The surface that the nanobody covered on its target, a DUF4087 domain-containing protein from Bordetella, consisted mostly of loops, with a little strand and a short piece of helix. It offered methionines, a proline and aromatic rings alongside threonines and acidic side chains.

Target sequence: MKKIAFVLLAASSLIGAPSFAQDRESRCGWIENDMPSGMTLTDKDGNWTIATMTYAADGFDEHMPEVNAQEACGCLDVEVDKASKRVTRLFGGKVIQKKVCASDPSLR

Starting nanobody sequence: EVQLVESGGGLVQAGGSLRLFCAASGFTIGDYAIAWLRQAPGKRREWVALITLEDKTRYADSVKDRFTISRDNAKNTVSLQMNSLKPEDTAIYFCARNLDDGGILWGQGTQVTVSS

This is the structural model for those sequences.
């Protein structure tokens, strides 16, 4: 049996970590394009700002999937800042069928 | 008084082109990010295009490669060149500026009607 998974190399890097890229994670939920107020991701943990008129996550222009509606369901590969509730870096993502978000009780 | 005034709207056939203008008065347009939005009858206002202070441009997917936003600081205007127009582009078009408190300054809008 392998017990290496507990080490969570990321755990030692969480406090005072030298690089925010180590906090990269997949977050799935409702993507809303509600400009000019902003483009947001709402997942189980809350509402995260991706972009506004004056802000955009690093990598937004390169990595944000096309959102062809005011509301979509998607998974984004991101770093966030919990204090500002912003997506700070965007590495990729995809739009998925709305039924995935609609049937997820954690997104209600 | 600080204002944005849109112009250049009108009736055009599908496949045609229009150029909209957003004129600033009471402030220097080059100091602000400027957005174009549109509202079709019975629909929510939707974002169309953005130009940043650094002249970086962004577009809604529905207009990408057909619309071009640009700034003319000498005329204190931002423009929206709209090519390959479709009936679904019919809307009132608004320009918008950010406010320091996070709010939005809106223009009054200009009607664009695309006939088939």
């Amino acid at each position: 049996m392998k017990k290496i998974a507990f080490v969570l190399l990321a755990a030692s890097s969480l406090i005072g970590a030298p690089s925010f890229a180590q906090d990269r994670e997949s977050r799935c939920g409702w993507i809303e394009n509600d400009m000019p107020s902003g483009m947001t991701l709402t997942d189980k943990d809350g509402n995260w700002t991706i972009a506004t008129m004056t802000y955009a996550a690093d990598g937004f222009d390169e990595h944000m999937p096309e959102v062809n509606a005011q509301e979509a369901c998607g998974c984004l590969d991101v770093e966030v800042d919990k204090a500002s509730k912003r997506v700070t870096r965007l590495f990729g993502g995809k739009v998925i069928q709305k039924k995935v978000c609609a049937s997820d009780p954690s997104l209600r | 008084e600080v204002q944005l005034v849109e112009s250049g709207g009108g009736l055009v056939q599908a496949g045609g082109s229009l150029r909209l203008f957003c004129a600033a008065s009471g402030f220097t347009i080059g100091d602000y990010a400027i957005a174009w939005l549109r509202q079709a009858p019975g629909k929510r206002r939707e974002w169309v295009a953005l130009i940043t202070l650094e002249d970086k441009t962004r577009y809604a997917d529905s207009v990408k490669d057909r619309f071009t936003i640009s700034r003319d600081n000498a005329k204190n205007t931002v423009s929206l060149q709209m090519n390959s127009l479709k009936p679904e582009d019919t809307a009132i078009y608004f320009c918008a500026r950010n406010l320091d408190d996070g709010g939005i300054l809106w223009g009054q809008g200009t009607q664009v009607t695309v006939s088939s």

Residues are numbered sequentially along each chain, not by an antibody scheme. Nothing was measured in a laboratory: the structures were predictions, and each effect was judged from the computed interface.

In the starting model, binder A35 and L50 lay against target M53, binder L37, I104 and W106 gathered around target P36, and binder W47 met target M35. Binder K56 and R58 formed salt bridges with target D61, and binder R44 formed another with target D34. Each mutant was built on the best design so far and compared with it.

The first mutant, A33V+L50V, made the modelled interaction much weaker. Binder A33 in CDR1 had grazed target M53, and L50 in CDR2 had rested against it. The mutant could not be placed reliably on the target, so its contacts were unknown. Valine branches close to the backbone and reaches less far than leucine, so crowding at 33 or a gap at 50 could have been responsible.

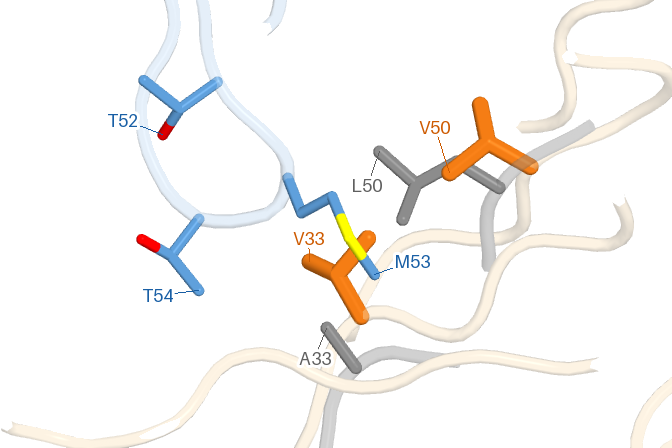
A33V+L50V near target T52, M53 and T54, with old side chains in gray, new ones in orange and target residues in blue. Here and below, any dashes link polar atoms that lie close in one sampled model; the description keeps to bonds found in a majority of the models.

With N98E, the modelled interaction weakened. This CDR3 asparagine had been in light contact with target M53 and T54, and the glutamate version had no dependable pose. A longer, negatively charged side chain may have been a poor match for these uncharged neighbours.

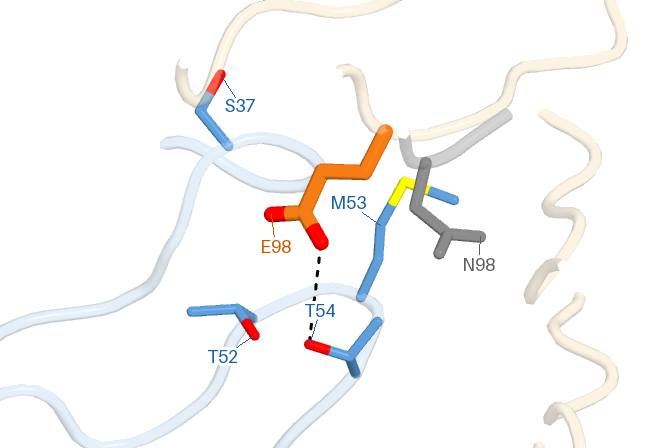
N98E with target S37, T52, M53 and T54.

A96G strengthened the modelled interaction and was carried forward. Position 96, at the base of CDR3, only brushed target M53 with either residue, but its surroundings shifted. Binder A35 and W47 gained contact with target P36, and I104 with target M53, while binder L37 lost P36. Removing a methyl group probably let the neighbouring side chains settle more closely onto the target.

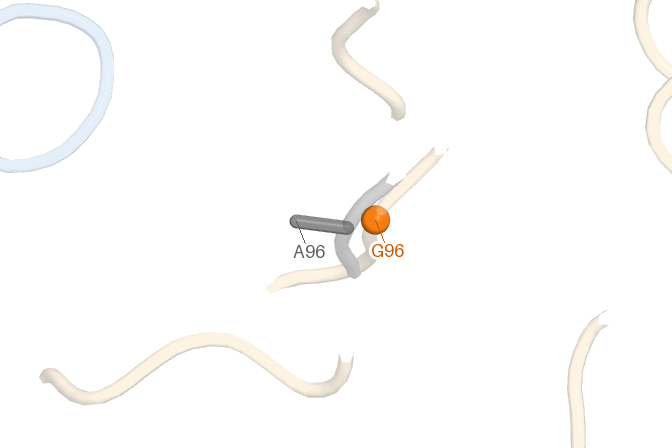
A96G, with no target residue close enough to be drawn.

The CDR2 pair L50F+K56R left the modelled interaction far weaker. The phenylalanine kept the contact with target M53 and added M35, but the arginine gave up the lysine's salt bridge to target D61 and only skimmed target T54. Binder R58 also lost target F60, and N98 lost T54. The rigid ring may have displaced its neighbours, although the two mutations could not be separated.

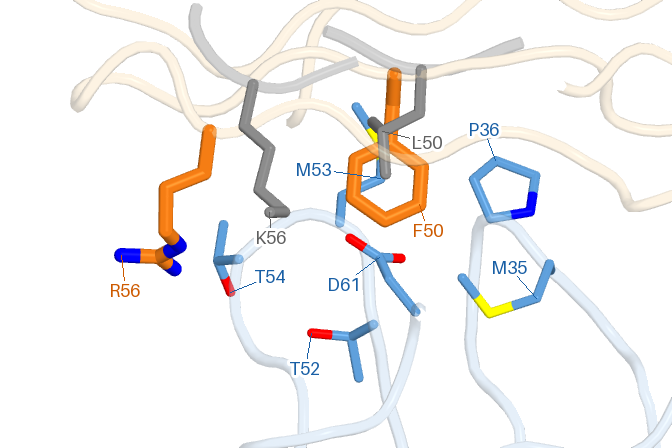
L50F+K56R with target M35, P36, M53, T54 and D61.

Under A33G, the modelled interaction fell sharply. The alanine, which by now sat firmly against target M53, gave way to a glycine that was only marginally in touch with M53 and T54. Binder I104 lost target P36 as well. In this design, the methyl group seemed to provide useful support beside the methionine.

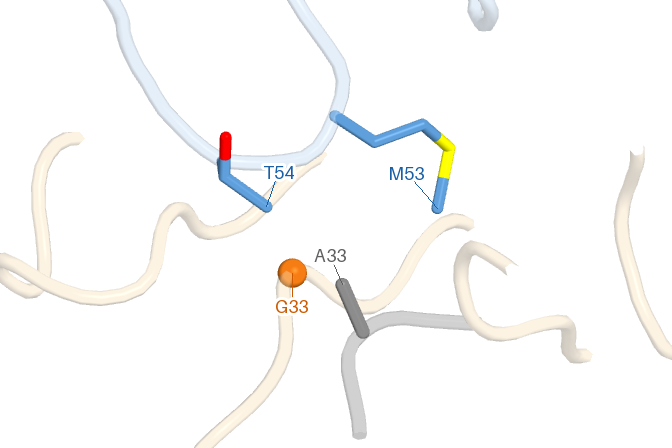
A33G with target M53 and T54.

L50I+R58I gave a stronger modelled interaction, and both CDR2 mutations were kept. Binder I50 reached target P36 as well as M53. Binder R58 had touched target F60 and paired with D61, whereas I58 lay against target A56, F60 and D61. Binder K56 exchanged its own salt bridge to D61 for contact with target A56 and a hydrogen bond to that residue's backbone. Binder A33 gained target T54, and W47 lost P36.

Both salt bridges to target D61 were thus dispensable here. Exposed charge pairs compete with water and often contribute little, so covering nonpolar surface may have been worth more, though neither isoleucine was tried alone.

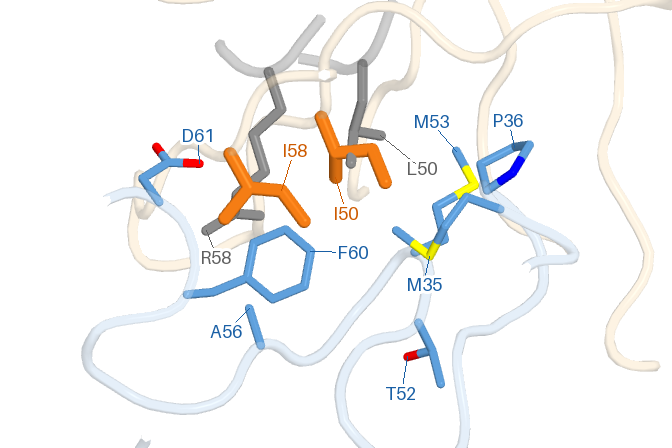
L50I+R58I with target M35, P36, M53, A56, F60 and D61.

G96R greatly weakened the modelled interaction. The glycine had sat at the fringe of target M53, and with arginine no trustworthy complex emerged. A long, charged side chain probably could not fit where even alanine had fared worse than glycine.

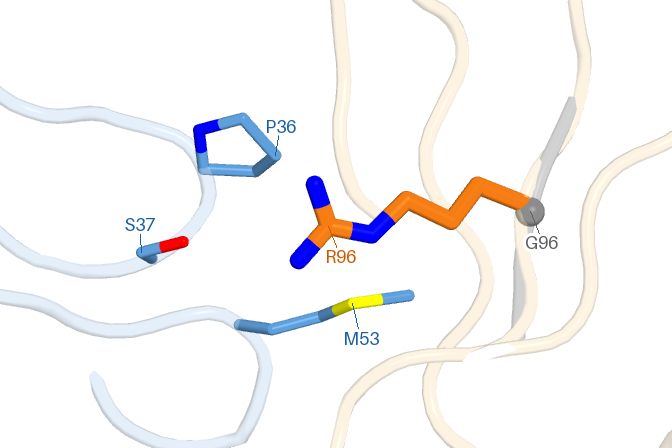
G96R laid onto the earlier design's pose, with target P36, S37 and M53.

Y59S left the modelled interaction essentially unchanged and was not adopted. This CDR2 position donated or accepted a backbone hydrogen bond with target D61, which serine preserved, while a hydrogen bond between binder R44 and target Q70 disappeared. A contact made through the main chain can survive a change of side chain, and the tyrosine ring apparently added little.

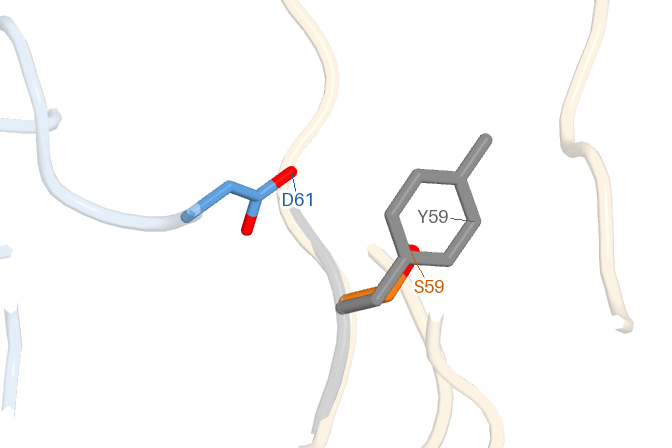
Y59S with target D61.

After G96S, the modelled interaction was much weaker. Serine made slight contact with target P36 as well as M53, and binder L37 regained P36. However, binder I104 lost target M53, K56 no longer rested against target A56, and R44 lost its hydrogen bond to target Q70. The changes at L37 and I104 reversed those seen with A96G, suggesting that even a small side chain at 96 disturbed the fit.

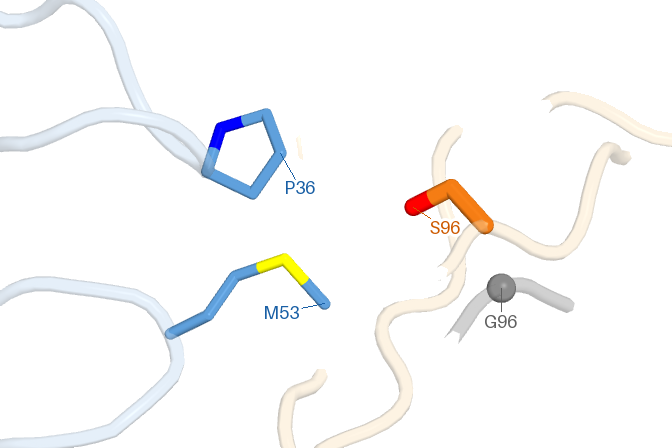
G96S with target P36 and M53.

A33T+I104P also brought a large drop in the modelled interaction. Binder A33 had been in contact with target M53 and T54, and I104 in CDR3 had spanned target P36 and M53. The mutant's position on the target was too uncertain to interpret. Threonine adds a branch and proline restricts the backbone, and either might have upset the fit around the methionine.

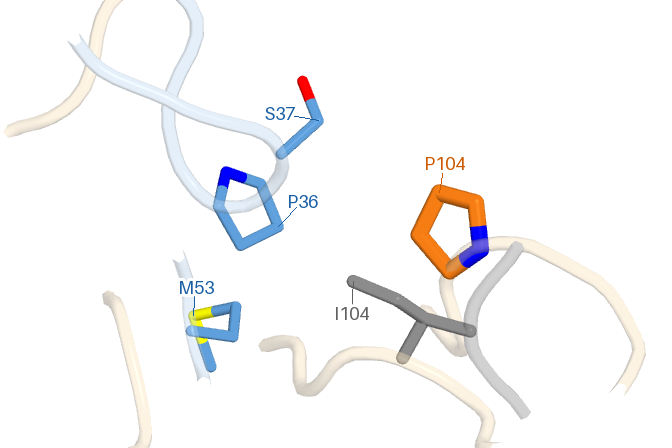
I104P with target P36, S37 and M53.

Introducing N98I weakened the modelled interaction severely. The asparagine had by then settled against target M53 and T54, and the isoleucine version yielded no reliable pose. Since both a charged and a hydrophobic replacement did worse, asparagine's compact shape or its neutral amide may have mattered. A nonpolar neighbour on the target was not enough to make a hydrophobic substitution favorable.

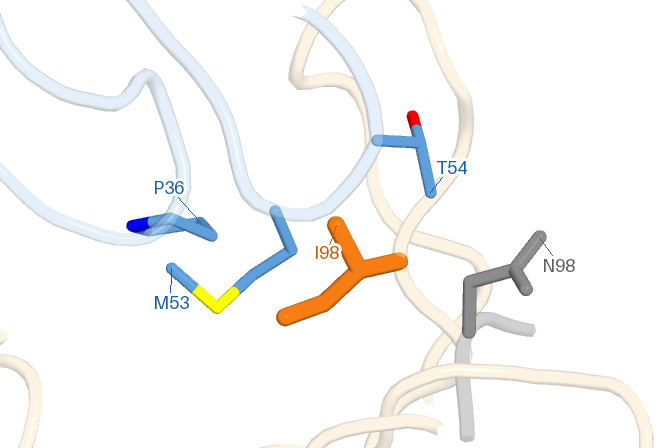
N98I with target P36, M53 and T54.

The modelled interaction held about level with A33S+I34V, and this CDR1 pair was not retained. Serine kept the alanine's contacts with target M53 and T54 and added a hydrogen bond to the M53 backbone. Position 34 remained at the edge of M53. The new bond may only have repaid the cost of taking a hydroxyl out of water.

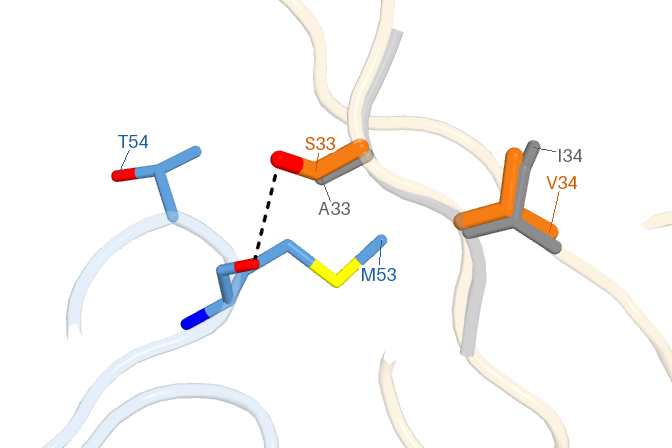
A33S+I34V with target M53 and T54.

Y59H+R97K made the modelled interaction stronger and became the best design so far. Histidine retained the backbone hydrogen bond to target D61, rested against that residue and formed a further hydrogen bond with it. At CDR3 position 97, lysine, like arginine, scarcely reached target M53. Binder I58 lost contact with target D61, and R44 parted from target Q70. Histidine is a good hydrogen-bonding partner for aspartate and offered the more visible explanation, but a contribution from K97 could not be excluded.

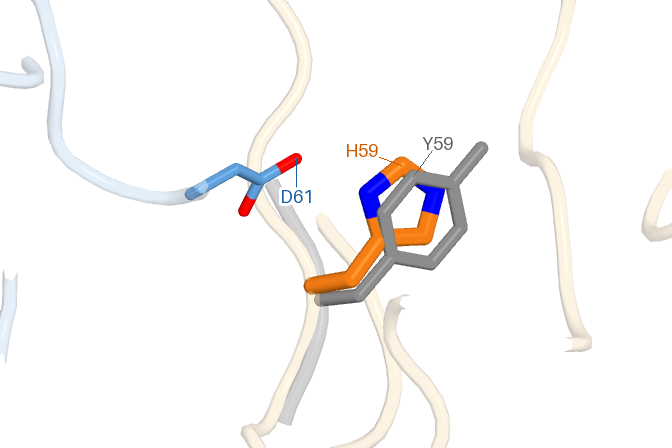
Y59H with target D61.

A33G was then tried on this newer background, where it strengthened the modelled interaction and was kept. As before, glycine loosened the contacts with target M53 and T54, and binder I104 lost target P36. This time binder W47 gained P36, binder T52 gained target Y55, and binder L53 gained target T54, which N98 lost. With positions 50, 58, 59 and 97 altered since the earlier attempt, the extra room may have let CDR2 move closer. The same mutation had opposite effects in different surroundings.

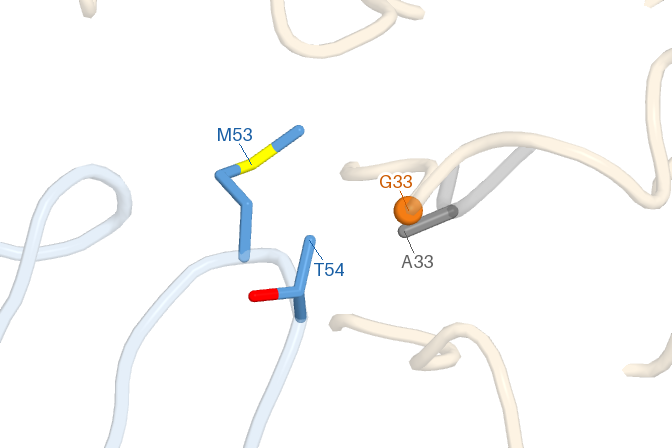
A33G with target M53 and T54.

With I50P+T57D in CDR2, the modelled interaction became far weaker. Binder I50 had covered target P36 and M53, and T57 had lightly touched target D61. No convincing pose was obtained. Proline could have distorted the strand and removed nonpolar contact, while aspartate could have been repelled by target D61.

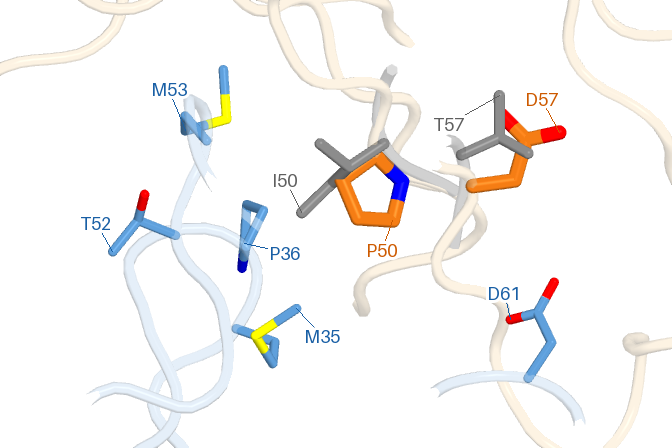
I50P+T57D laid onto the earlier design's pose, with target M35, P36, M53 and D61.

G33Y+I58L cost the modelled interaction a great deal. Tyrosine pressed against target M53 and T54, while leucine kept target A56 but lost F60. Binder N98 regained target T54 and I104 regained P36, yet W47 lost P36 and binder T52 lost target T54 and Y55. The large ring may have pushed CDR2 away, although the missing F60 contact could also have explained the decline.

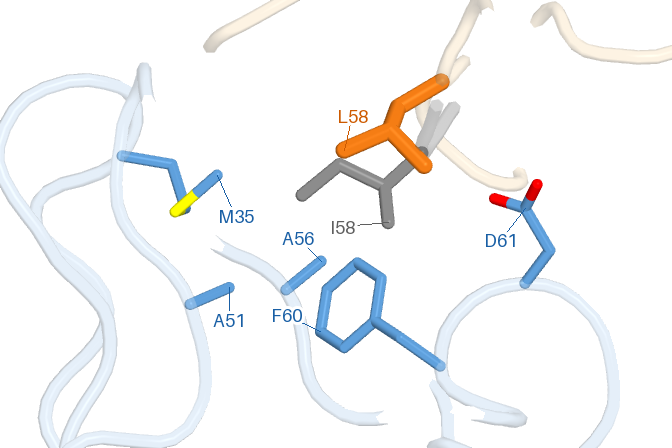
I58L with target M35, A51, A56, F60 and D61.

T52L+H59Y produced no clear change in the modelled interaction and was not carried forward. In CDR2, leucine extended the threonine's contacts with target T54 and Y55 to include M53 and A56, while tyrosine kept only the backbone hydrogen bond to target D61. Binder I58 and K64 gained contact with D61, and binder L53 lost target T54. A gain at 52 may have offset a loss at 59, or both may have been nearly neutral.

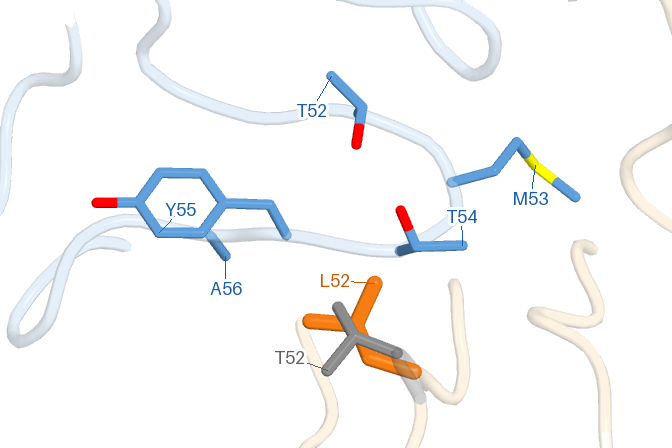
T52L with target T52, M53, T54, Y55 and A56.

The best design overall carried A33G+L50I+R58I+Y59H+A96G+R97K. Its modelled interaction was much stronger than that of the starting nanobody, and its interface was predicted with confidence.

Final nanobody sequence: EVQLVESGGGLVQAGGSLRLFCAASGFTIGDYGIAWLRQAPGKRREWVAIITLEDKTIHADSVKDRFTISRDNAKNTVSLQMNSLKPEDTAIYFCGKNLDDGGILWGQGTQVTVSS

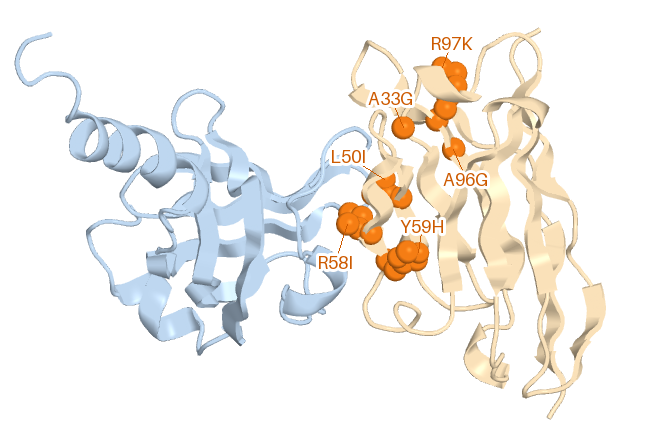
The whole final complex, with the target in pale blue, the binder in pale orange and side chains that differ from the start as orange spheres.

The predictions favored a close, largely nonpolar fit around target P36 and M53. Binder A35 and I50 touched both, L37, W47 and W106 surrounded the proline, and N98 and I104 met the methionine. Further along, they favored isoleucine at binder 58 against target A56 and F60, and histidine at 59 hydrogen bonding to target D61, although these, like I50, arrived in paired mutations. Binder T52 and L53 covered target T54, with T52 also reaching Y55, and binder K56 bonded to the target A56 backbone and paired with target D58.

The predictions also favored glycine at binder 96, asparagine at 98 and a very small residue at 33, with glycine preferred there only in the later background. They argued against adding a side chain at 96 or putting glutamate or isoleucine at 98. Less certainly, because the evidence came from pairs, they disfavored branched or bulky residues at 33, valine, phenylalanine or proline at 50, proline at 104, and a new acidic side chain facing target D61.